The target is a pyridoxamine 5'-phosphate oxidase family protein from Georgenia yuyongxinii, or possibly one domain of it: MSIKVEVAELGAAMAEHDFAYLLSPGQERPHVVALVPRLVGGELVLDSPGRSALALAGDHPAVTLVFPPRQASGFTLIVDGVVRAVDAESDSSGVPTLTVVPAHAILHRPAVRTS

The starting binder is an antibody Fv: VH: QVQLQESGPGLVAPSQSLSITCTVSGFSRPGVEDNWVRQPPGKGLEWLGMIYQGGSRNYNSALKSRLSISKDNSKSQVFLKMNSLHTDDTARYYCARYGVAPDDYWGQGTTVTVSS VL: DIVLTQSPASLSASVGETVTITCRASGNIGLLVAWYQQKQGKSPQLLVYYTKSLKDGVPSRFSGSGSGTQYSLKINSLQPDDFGSYYCQHIQLRYTFGGGTKLEIK

Co-folded model of the target and the binder:
Amino acid sequence: MSIKVEVAELGAAMAEHDFAYLLSPGQERPHVVALVPRLVGGELVLDSPGRSALALAGDHPAVTLVFPPRQASGFTLIVDGVVRAVDAESDSSGVPTLTVVPAHAILHRPAVRTS
Amino acid sequence: QVQLQESGPGLVAPSQSLSITCTVSGFSRPGVEDNWVRQPPGKGLEWLGMIYQGGSRNYNSALKSRLSISKDNSKSQVFLKMNSLHTDDTARYYCARYGVAPDDYWGQGTTVTVSS
Amino acid sequence: DIVLTQSPASLSASVGETVTITCRASGNIGLLVAWYQQKQGKSPQLLVYYTKSLKDGVPSRFSGSGSGTQYSLKINSLQPDDFGSYYCQHIQLRYTFGGGTKLEIK
């Protein structure tokens, strides 16, 4: 079961979730890291995503964020987006970041079997 | 309100270096990106480079060997340095701050003339 | 770096006409395109971001579209205030501008 989430309503949907997995395209399988995205002005800011996610973002900017439900019966929030910015260096005032523009989002849960 | 103002040398001799300061005033948000853009007289906009809030930099590849962008957060200033100037570097130089989309803040620009 | 080729380089049109300015990229730039207006002697101003999202205060007669390597800015019912120069920009990583389109009153 999938329910479309408008990008303008993304903040409300994210408030029902604690964290996300960032899925970055890899050579044979996706690279996966857990993080807590921040929504800033309609963009998703990913602090400290790790060296692999930062390195992949330049050549492979299409990414997905998967927010698992807090409870097994809940919906997974799935956000597809594009990396717009890679701030791989940190200074004394910050940490490395990725900035992702969300393209579309859905709430998803597995189909329920009868009985 | 966010305001940007460029301050530069006006006239510079060829082979010398250009230094321009962008001073930012007003409220600012996390995630800002500070850009340098130039426009030669009667010509189009040319992006020079940028510095992220965290300090990472990207440059126009054709100019990268001559450019350096830095900042001083305590003074709300961003700096552009360009080495080995040519007369082709004569332009109006802008700083622009892109924060949270759709934010769009530009200085009025400062004219730099490279002439002997 | 991505190269953006705008066409036409210049365009003459009358008040009330509809015009379309195009931007072709040397590679796929996705939805990460902005459009700017620059009036003579002024700084550029953002009109459209993310291909088709209008900045607040921009009249709805402006519209952006496109995908992949091909993008357009359409201006319906031209007004006297719309004449000036227009630039597309790739807003990802390195922020390349197109060459510009000068829109003049006929």
């Amino acid at each position: 079961m999938s329910i479309k989430v408008e990008v303008a309503e993304l903040g409300a949907a994210m408030a029902e979730h604690d964290f996300a997995y960032l899925l970055s395209p890899g050579q044979e399988r996706p690279h996966v890291v857990a993080l807590v995205p921040r929504l800033v002005g309609g963009e998703l800011v990913l602090d400290s995503p790790g060296r692999s996610a930062l390195a992949l973002a330049g050549d492979h900017p299409a990414v997905t964020l998967v927010f698992p439900p807090r409870q097994a019966s809940g919906f997974t929030l799935i956000v597809d987006g594009v990396v717009r910015a890679v701030d791989a260096e940190s200074d004394s005032s910050g940490v490395p970041t990725l900035t992702v523009v969300p393209a579309h989002a859905i709430l998803h849960r597995p189909a329920v079997r009868t009985s | 309100q966010v305001q940007l103002q460029e301050s530069g040398p006006g006239l510079v001799a060829p082979s010398q270096s250009l230094s321009i300061t962008c001073t930012v005033s007003g409220f600012s948000r996390p995630g800002v990106e500070d850009n340098w853009v130039r426009q030669p007289p009667g010509k189009g906009l040319e992006w020079l480079g940028m510095i992220y809030q965290g300090g990472s930099r990207n440059y126009n590849s054709a100019l990268k060997s001559r450019l350096s962008i830095s900042k001083d957060n305590s003074k709300s200033q961003v700096f552009l340095k360009m080495n080995s100037l040519h007369t082709d570097d004569t332009a109006r130089y802008y700083c622009a701050r892109y924060g949270v989309a759709p934010d769009d803040y530009w200085g009025q620009g400062t004219t730099v003339t490279v002439s002997s | 770096d991505i190269v953006l080729t705008q066409s036409p380089a210049s365009l003459s049109a009358s008040v009330g006409e509809t015009v379309t300015i195009t931007c072709r990229a040397s590679g796929n730039i996705g939805l990460l395109v902005a459009w700017y207006q620059q009036k003579q002697g002024k700084s550029p101003q953002l009109l459209v971001y993310y291909t088709k999202s209008l900045k607040d205060g921009v009249p709805s007669r402006f519209s952006g579209s496109g995908s992949g390597t091909q993008y357009s800015l359409k201006i319906n019912s031209l007004q006297p205030d719309d004449f000036g120069s227009y630039y597309c920009q790739h807003i990802q990583l390195r922020y390349t501008f197109g060459g510009g389109t000068k829109l003049e009153i006929k």

All structures and outcomes here are computed, so each change in binding is a prediction rather than a measurement. Numbering runs sequentially along each chain, not by an antibody scheme. Binder residues are marked heavy or light, and unmarked residues are the target's.

The site centres on the strand from V82 to D87 and the acidic loop after it. In the starting model, R84 forms a salt bridge with heavy E33 and hydrogen bonds with light Y95 and the backbone of light L93. CDR-H2 follows D87 into the loop, while light Y50 reaches E43 and V101 on nearby strands.

## Heavy Y52K + light Y50R

Heavy Y52 lies against A85, V86 and D87, and light Y50 hydrogen bonds to E43 while resting on V101. Making both basic is predicted to diminish binding greatly, and the starting design stays.

The variant cannot be placed reliably on the target. Nearby acidic residues apparently do not compensate for exchanging two rings for flexible, charged side chains, though either mutation could be responsible.

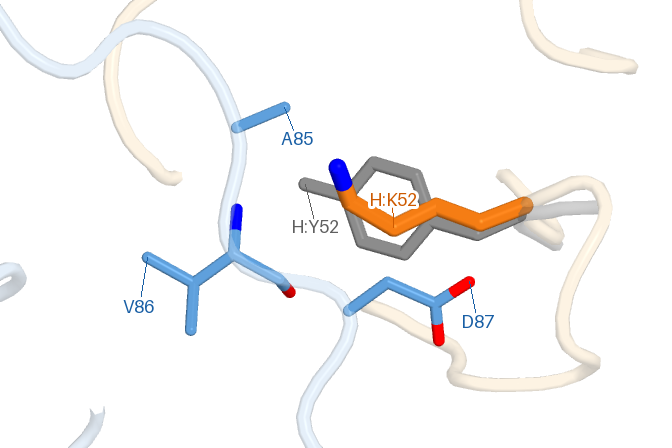
Heavy Y52K laid onto the earlier design's pose, with the old side chain gray, the new one orange, and target residues A85, V86 and D87 blue. Throughout, dashed lines are the polar contacts of just the one model drawn; a bond that most other predictions lack is treated as absent in the text.

## Heavy G31H + light L93F

Heavy G31 in CDR-H1 has no lasting contact, while light L93 in CDR-L3 touches A85 and V86 beside its backbone bond to R84. Predicted affinity increases, and this becomes the best design so far.

Heavy H31 meets V45 and T97. Light F93 keeps the backbone bond and spreads over G58, V83, R84 and A85, although light L32 slips off R84. Both new rings plausibly bury more surface, but this variant cannot divide the credit.

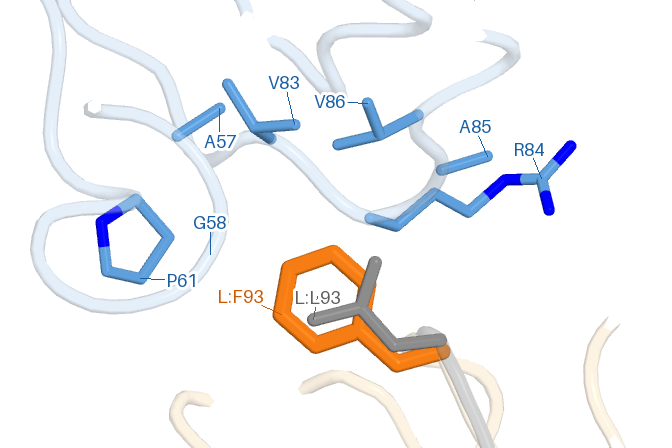
Light L93F beside target residues G58, V83, R84 and A85.

## Light Q92N

Light Q92 hydrogen bonds to the V83 backbone and leans on R84. With asparagine there, the variant comes out far behind in the prediction.

No dependable binding mode emerges. The amide is retained but sits one methylene closer to its own backbone, so reach is probably what matters.

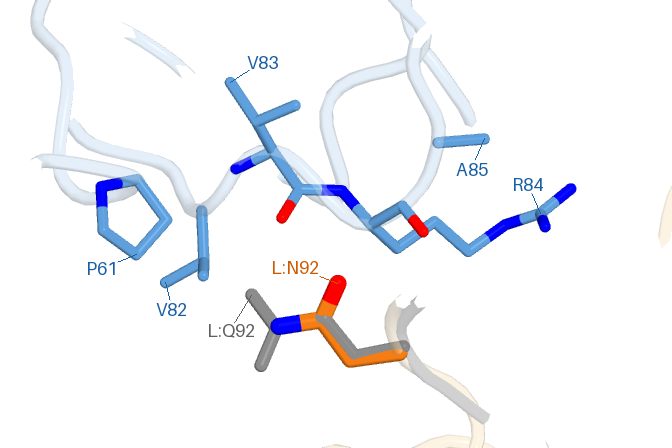
Light Q92N near target residues V83 and R84.

## Heavy V100K + light F93V

Heavy V100 in CDR-H3 touches V40 and G41, and light F93 covers G58 and V83 through A85. This pair of mutations is much inferior by the score.

The model settles on no clear arrangement. Valine probably cannot span the surface the ring covered, and lysine brings charge to a nonpolar contact; either could account for the loss.

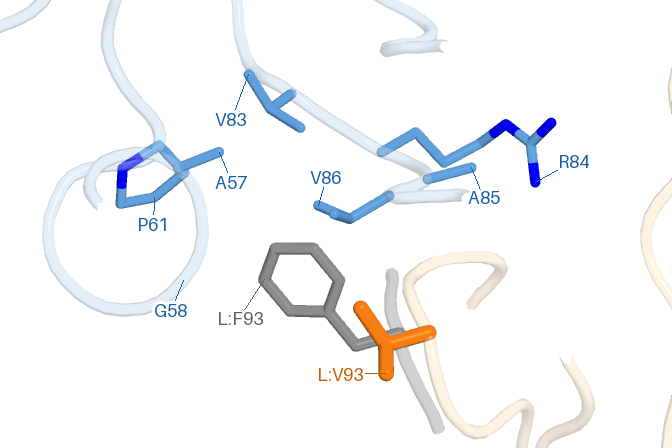
Light F93V with target residues G58, V83, R84 and A85.

## Heavy G54F + heavy G55A

In CDR-H2, heavy G54 hydrogen bonds through its backbone to D87 and D91, while heavy G55 only grazes D87 and E89. Predicted affinity decreases sharply when both are replaced.

There is no trustworthy complex to inspect. Glycine permits backbone angles that other residues resist, and this turn may need that freedom at one position at least.

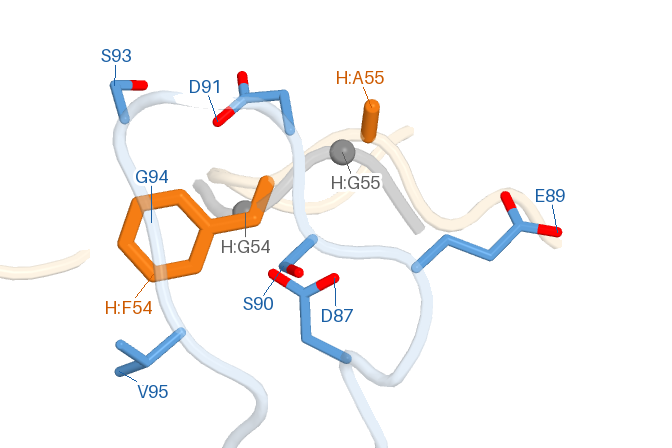
Heavy G54F + heavy G55A beside target residues D87, E89 and D91.

## Heavy G54Y + heavy S56Q

Heavy G54 bonds to D87 and D91, and heavy S56 hydrogen bonds to D87 and the backbones of A88 and E89. Enlarging both is predicted to diminish binding.

Heavy Y54 keeps its backbone bonds and adds contact with D87, G94 and T97. Heavy Q56 retains the backbone bond to D87 but loses serine's other hydrogen bonds. Either those losses or strain in the turn may outweigh the added packing.

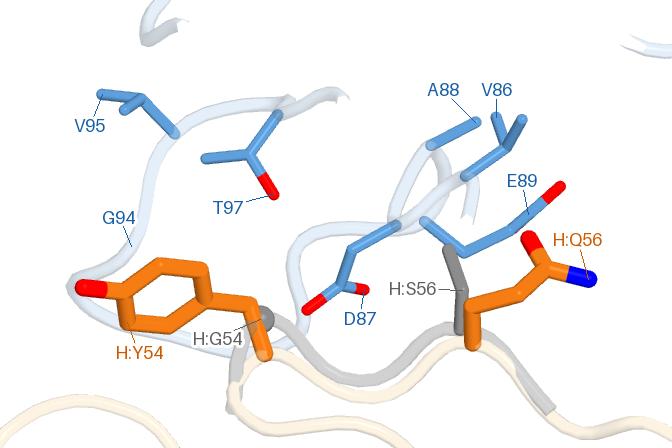
Heavy G54Y + heavy S56Q among target residues D87, A88, E89, G94 and T97.

## Light G30Y

Light G30 in CDR-L1 makes no persistent contact with the target. Tyrosine here is predicted to boost binding, and it joins heavy H31 and light F93 in the best design so far.

The ring settles against P61 and V82. Elsewhere, light L32 regains R84 and heavy V100 touches E43. The likely gain is burial of a hydrophobic patch that glycine could not reach.

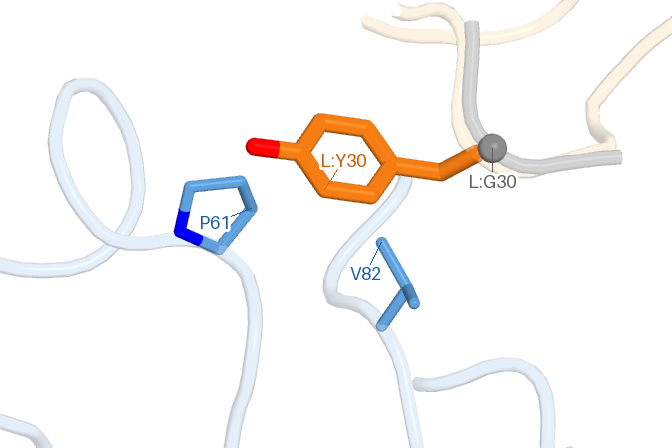
Light G30Y with target residues P61 and V82.

## Light L32W

Light L32 now sits among V82, R84 and V101. Tryptophan puts the variant far behind in the prediction.

Its position on the target is uncertain. The indole is probably too bulky for the space that leucine occupies.

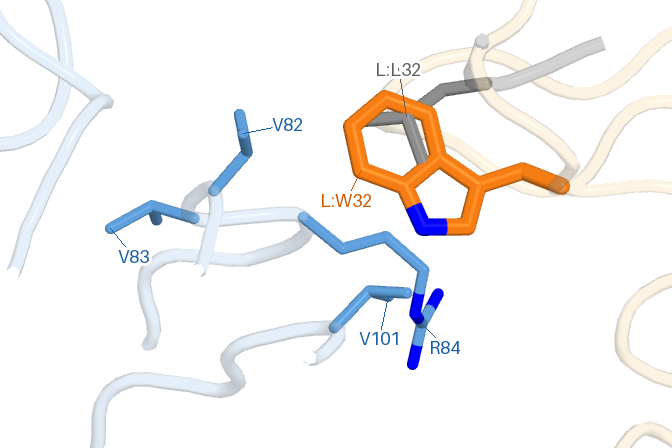
Light L32W facing target residues V82, R84 and V101.

## Light F93L

This mutation restores the original leucine where light F93 contacts G58, V83, R84 and A85. Predicted affinity decreases, so phenylalanine stays.

Leucine keeps the backbone bond to R84 but lies against only A85 and V86. Tested alone, the comparison shows that the ring contributes in its own right, probably by bridging the strand and the helix at G58.

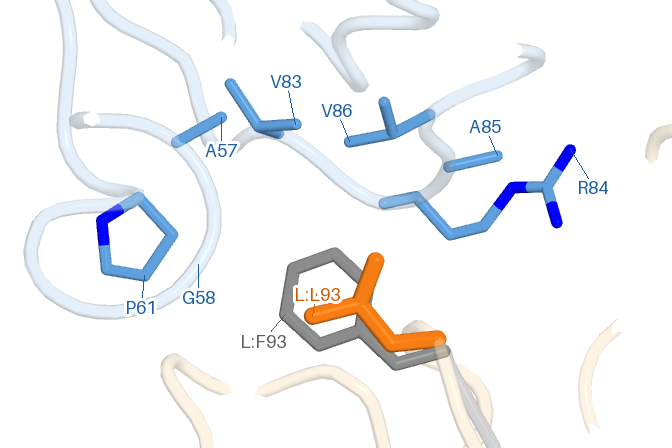
Light F93L beside target residues G58, R84, A85 and V86.

## Heavy S56K

Heavy S56 hydrogen bonds with D87, A88 and E89. Lysine leaves predicted affinity essentially unchanged, and serine is retained.

Heavy K56 holds the backbone bond to D87 and lies along D87 through E89, while heavy G54 gains a backbone bond to S92. These contacts, with a positive charge near an acidic loop, may offset the lost hydrogen bonds.

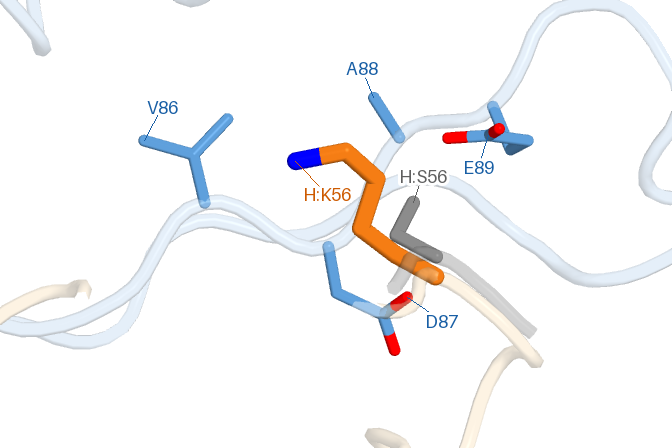
Heavy S56K alongside target residues D87, A88 and E89.

## Heavy E33N + heavy G54L

Heavy E33 supplies the salt bridge to R84, and heavy G54 the backbone bonds to D87 and D91. The variant is inferior by the score.

Heavy N33 has no stable contact, though light Y50 picks up a hydrogen bond to R84. Heavy L54 touches D87, G94 and V95 but lets go of D91. Heavy H31 also loses V45, and heavy S56 its backbone bond to D87. The missing charge pair and a disturbed CDR-H2 are both plausible causes.

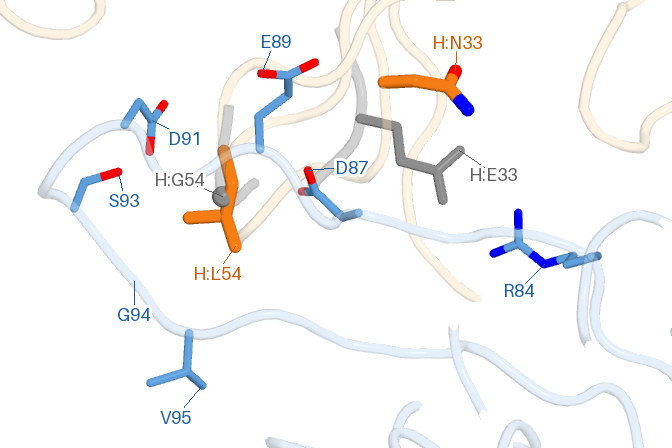
Heavy E33N + heavy G54L with target residues R84, D87, D91 and G94.

## Heavy R57Y + light L32A

Heavy R57 forms a salt bridge with E89, and light L32 contacts V82, R84 and V101. Together these mutations are predicted to diminish binding severely.

No convincing docked structure results. Alanine would probably leave a gap against the two valines, and tyrosine cannot make the salt bridge, but the effects are not separated here.

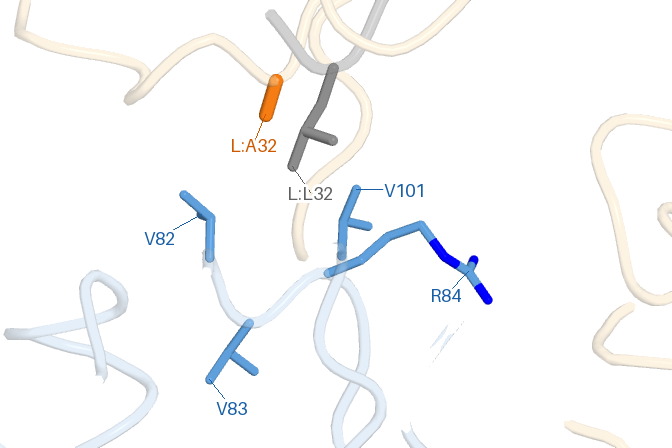
Light L32A near target residues V82, R84 and V101.

## Heavy G54H + light Y30F

Heavy G54 bonds to D87 and D91, while light Y30 covers P61 and V82. This variant comes out behind in the prediction.

Light F30 keeps both contacts. Heavy H54 still bonds to D87 and hydrogen bonds to D91 and S93, but the backbone-to-backbone bond with D91 disappears, and heavy V100 leaves E43. With contacts both gained and lost, they do not clearly explain the result.

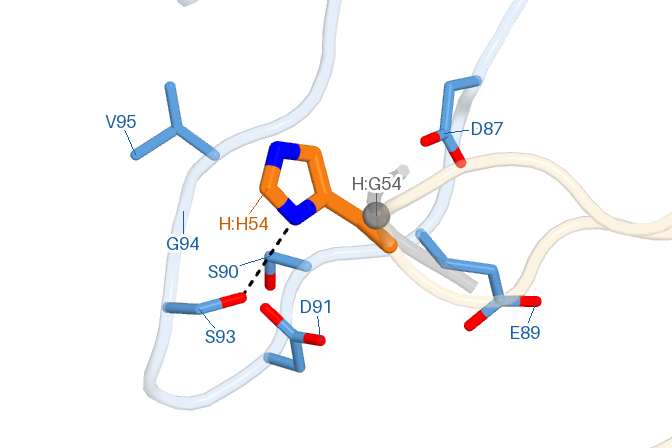
Heavy G54H among target residues D87, D91, S93 and G94.

## Heavy G55K

Heavy G55 only brushes D87, E89 and D91. The lysine variant is about level by the score and is not carried forward.

Heavy K55 rests on D91 and heavy S56 gains contact with E89, while heavy V100 loses V40 and E43. These changes may cancel, and glycine does not appear essential here.

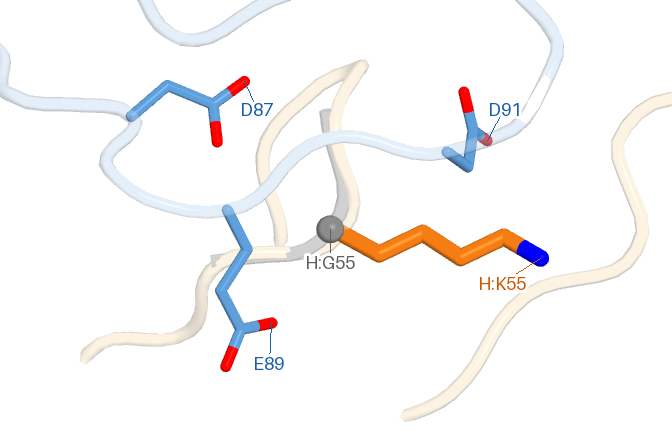
Heavy G55K near target residues D87, E89 and D91.

## Heavy E33P + heavy S56M

Heavy E33 pairs with R84, and heavy S56 hydrogen bonds along D87 through E89. Predicted affinity decreases steeply with this pair.

The model offers no reliable placement. Proline removes the charge and may distort the backbone, while methionine lacks serine's hydroxyl. Since lysine is tolerated at heavy 56, proline is the likelier cause, though it is not tested alone.

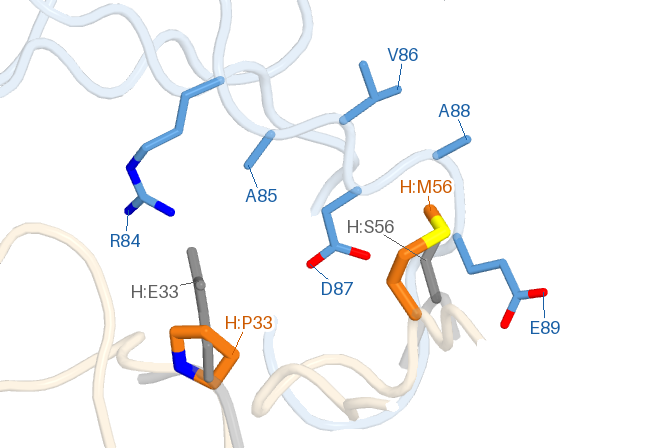
Heavy E33P + heavy S56M laid onto the earlier design's pose, with target residues R84 through E89.

## Heavy Y52L + heavy Q53S

Heavy Y52 lies over A85, V86 and D87, and heavy Q53 skims D87, D91 and S93. The variant comes out ahead in the prediction and becomes the best design so far.

Heavy L52 touches only D87, and heavy S53 remains marginal, so the contacts do not explain the gain. Smaller side chains may let CDR-H2 sit more comfortably, but neither mutation can be credited alone.

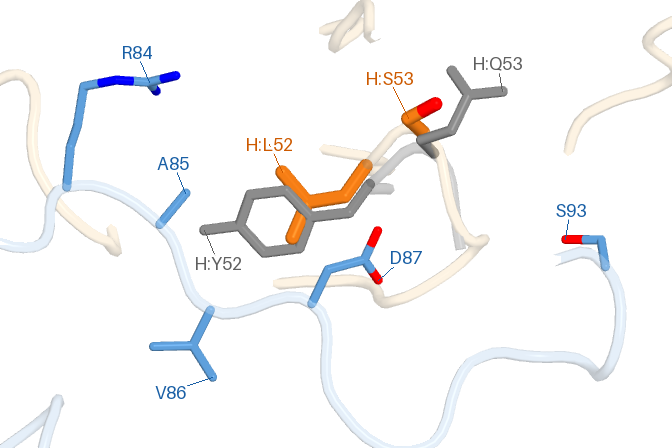
Heavy Y52L + heavy Q53S beside target residues A85, V86, D87 and S93.

## Light L32F

Light L32 still nestles against V82, R84 and V101. Phenylalanine is far inferior by the score.

The ring keeps those neighbours and adds V83, so lost contact is not the explanation. Taken with the tryptophan and alanine variants, this suggests a space that suits leucine's particular size and shape.

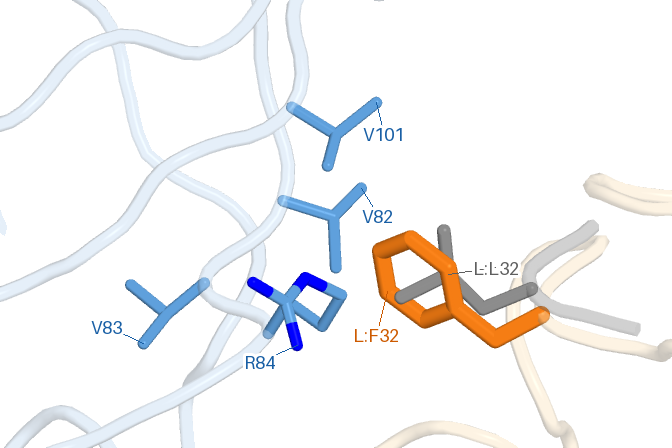
Light L32F with target residues V82, V83, R84 and V101.

## Heavy V32Y + heavy R57K

Heavy V32 makes no sustained contact, and by this stage neither does heavy R57. Predicted affinity is about the same after both mutations, and neither is kept.

The new side chains do not engage the target either, which probably explains the tolerance.

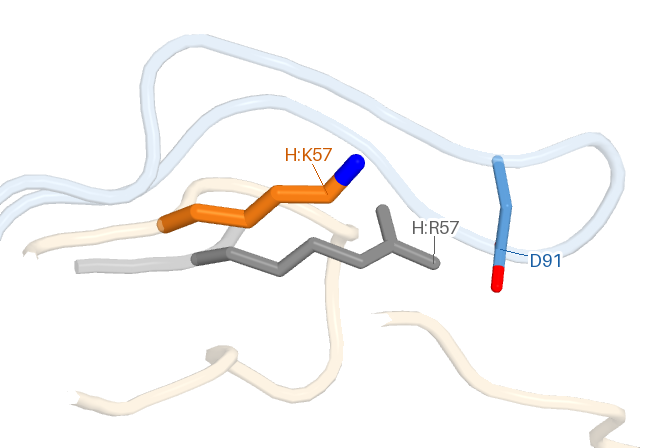
Heavy R57K with target residue D91.

## The final design and what the target wants

The best design overall carries heavy G31H + heavy Y52L + heavy Q53S + light G30Y + light L93F. It is far superior to the start by the score, and its interface is modelled with confidence.

Its sequence is: VH: QVQLQESGPGLVAPSQSLSITCTVSGFSRPHVEDNWVRQPPGKGLEWLGMILSGGSRNYNSALKSRLSISKDNSKSQVFLKMNSLHTDDTARYYCARYGVAPDDYWGQGTTVTVSS VL: DIVLTQSPASLSASVGETVTITCRASGNIYLLVAWYQQKQGKSPQLLVYYTKSLKDGVPSRFSGSGSGTQYSLKINSLQPDDFGSYYCQHIQFRYTFGGGTKLEIK

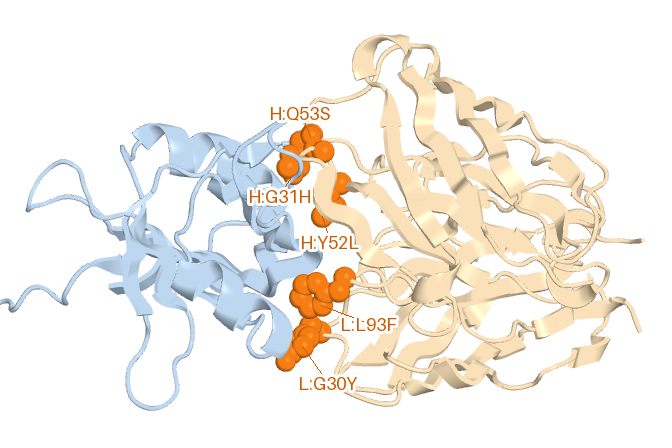
The whole final complex, with the target pale blue, the binder pale orange, and side chains that differ from the start as orange spheres.

The predictions favor a binder that surrounds R84 and covers the nonpolar surface beside it. That means aromatic rings at light 30, over P61 and V82, and at light 93, between G58 and the strand. It also means leucine at light 32 and the full reach of glutamine at light 92. An acidic heavy 33 pairs with R84, supported in the final model by light Y95 and heavy Y98. Heavy Y98 and light Y50 hydrogen bond to E43, while heavy H31 touches V45 and bonds to T99.

Around D87, the predictions favor a compact CDR-H2, with leucine at heavy 52, serine at heavy 53 and glycine at heavy 54. Serine suits heavy 56, and lysine there or at heavy 55 brings no predicted gain despite the acidic loop.

The clearest things to avoid are aromatic bulk at light 32, a shorter amide at light 92 and a smaller aliphatic residue at light 93. Every variant replacing heavy E33 or heavy G54 also falls behind in the prediction, although always alongside a second mutation, so both are safer left in place.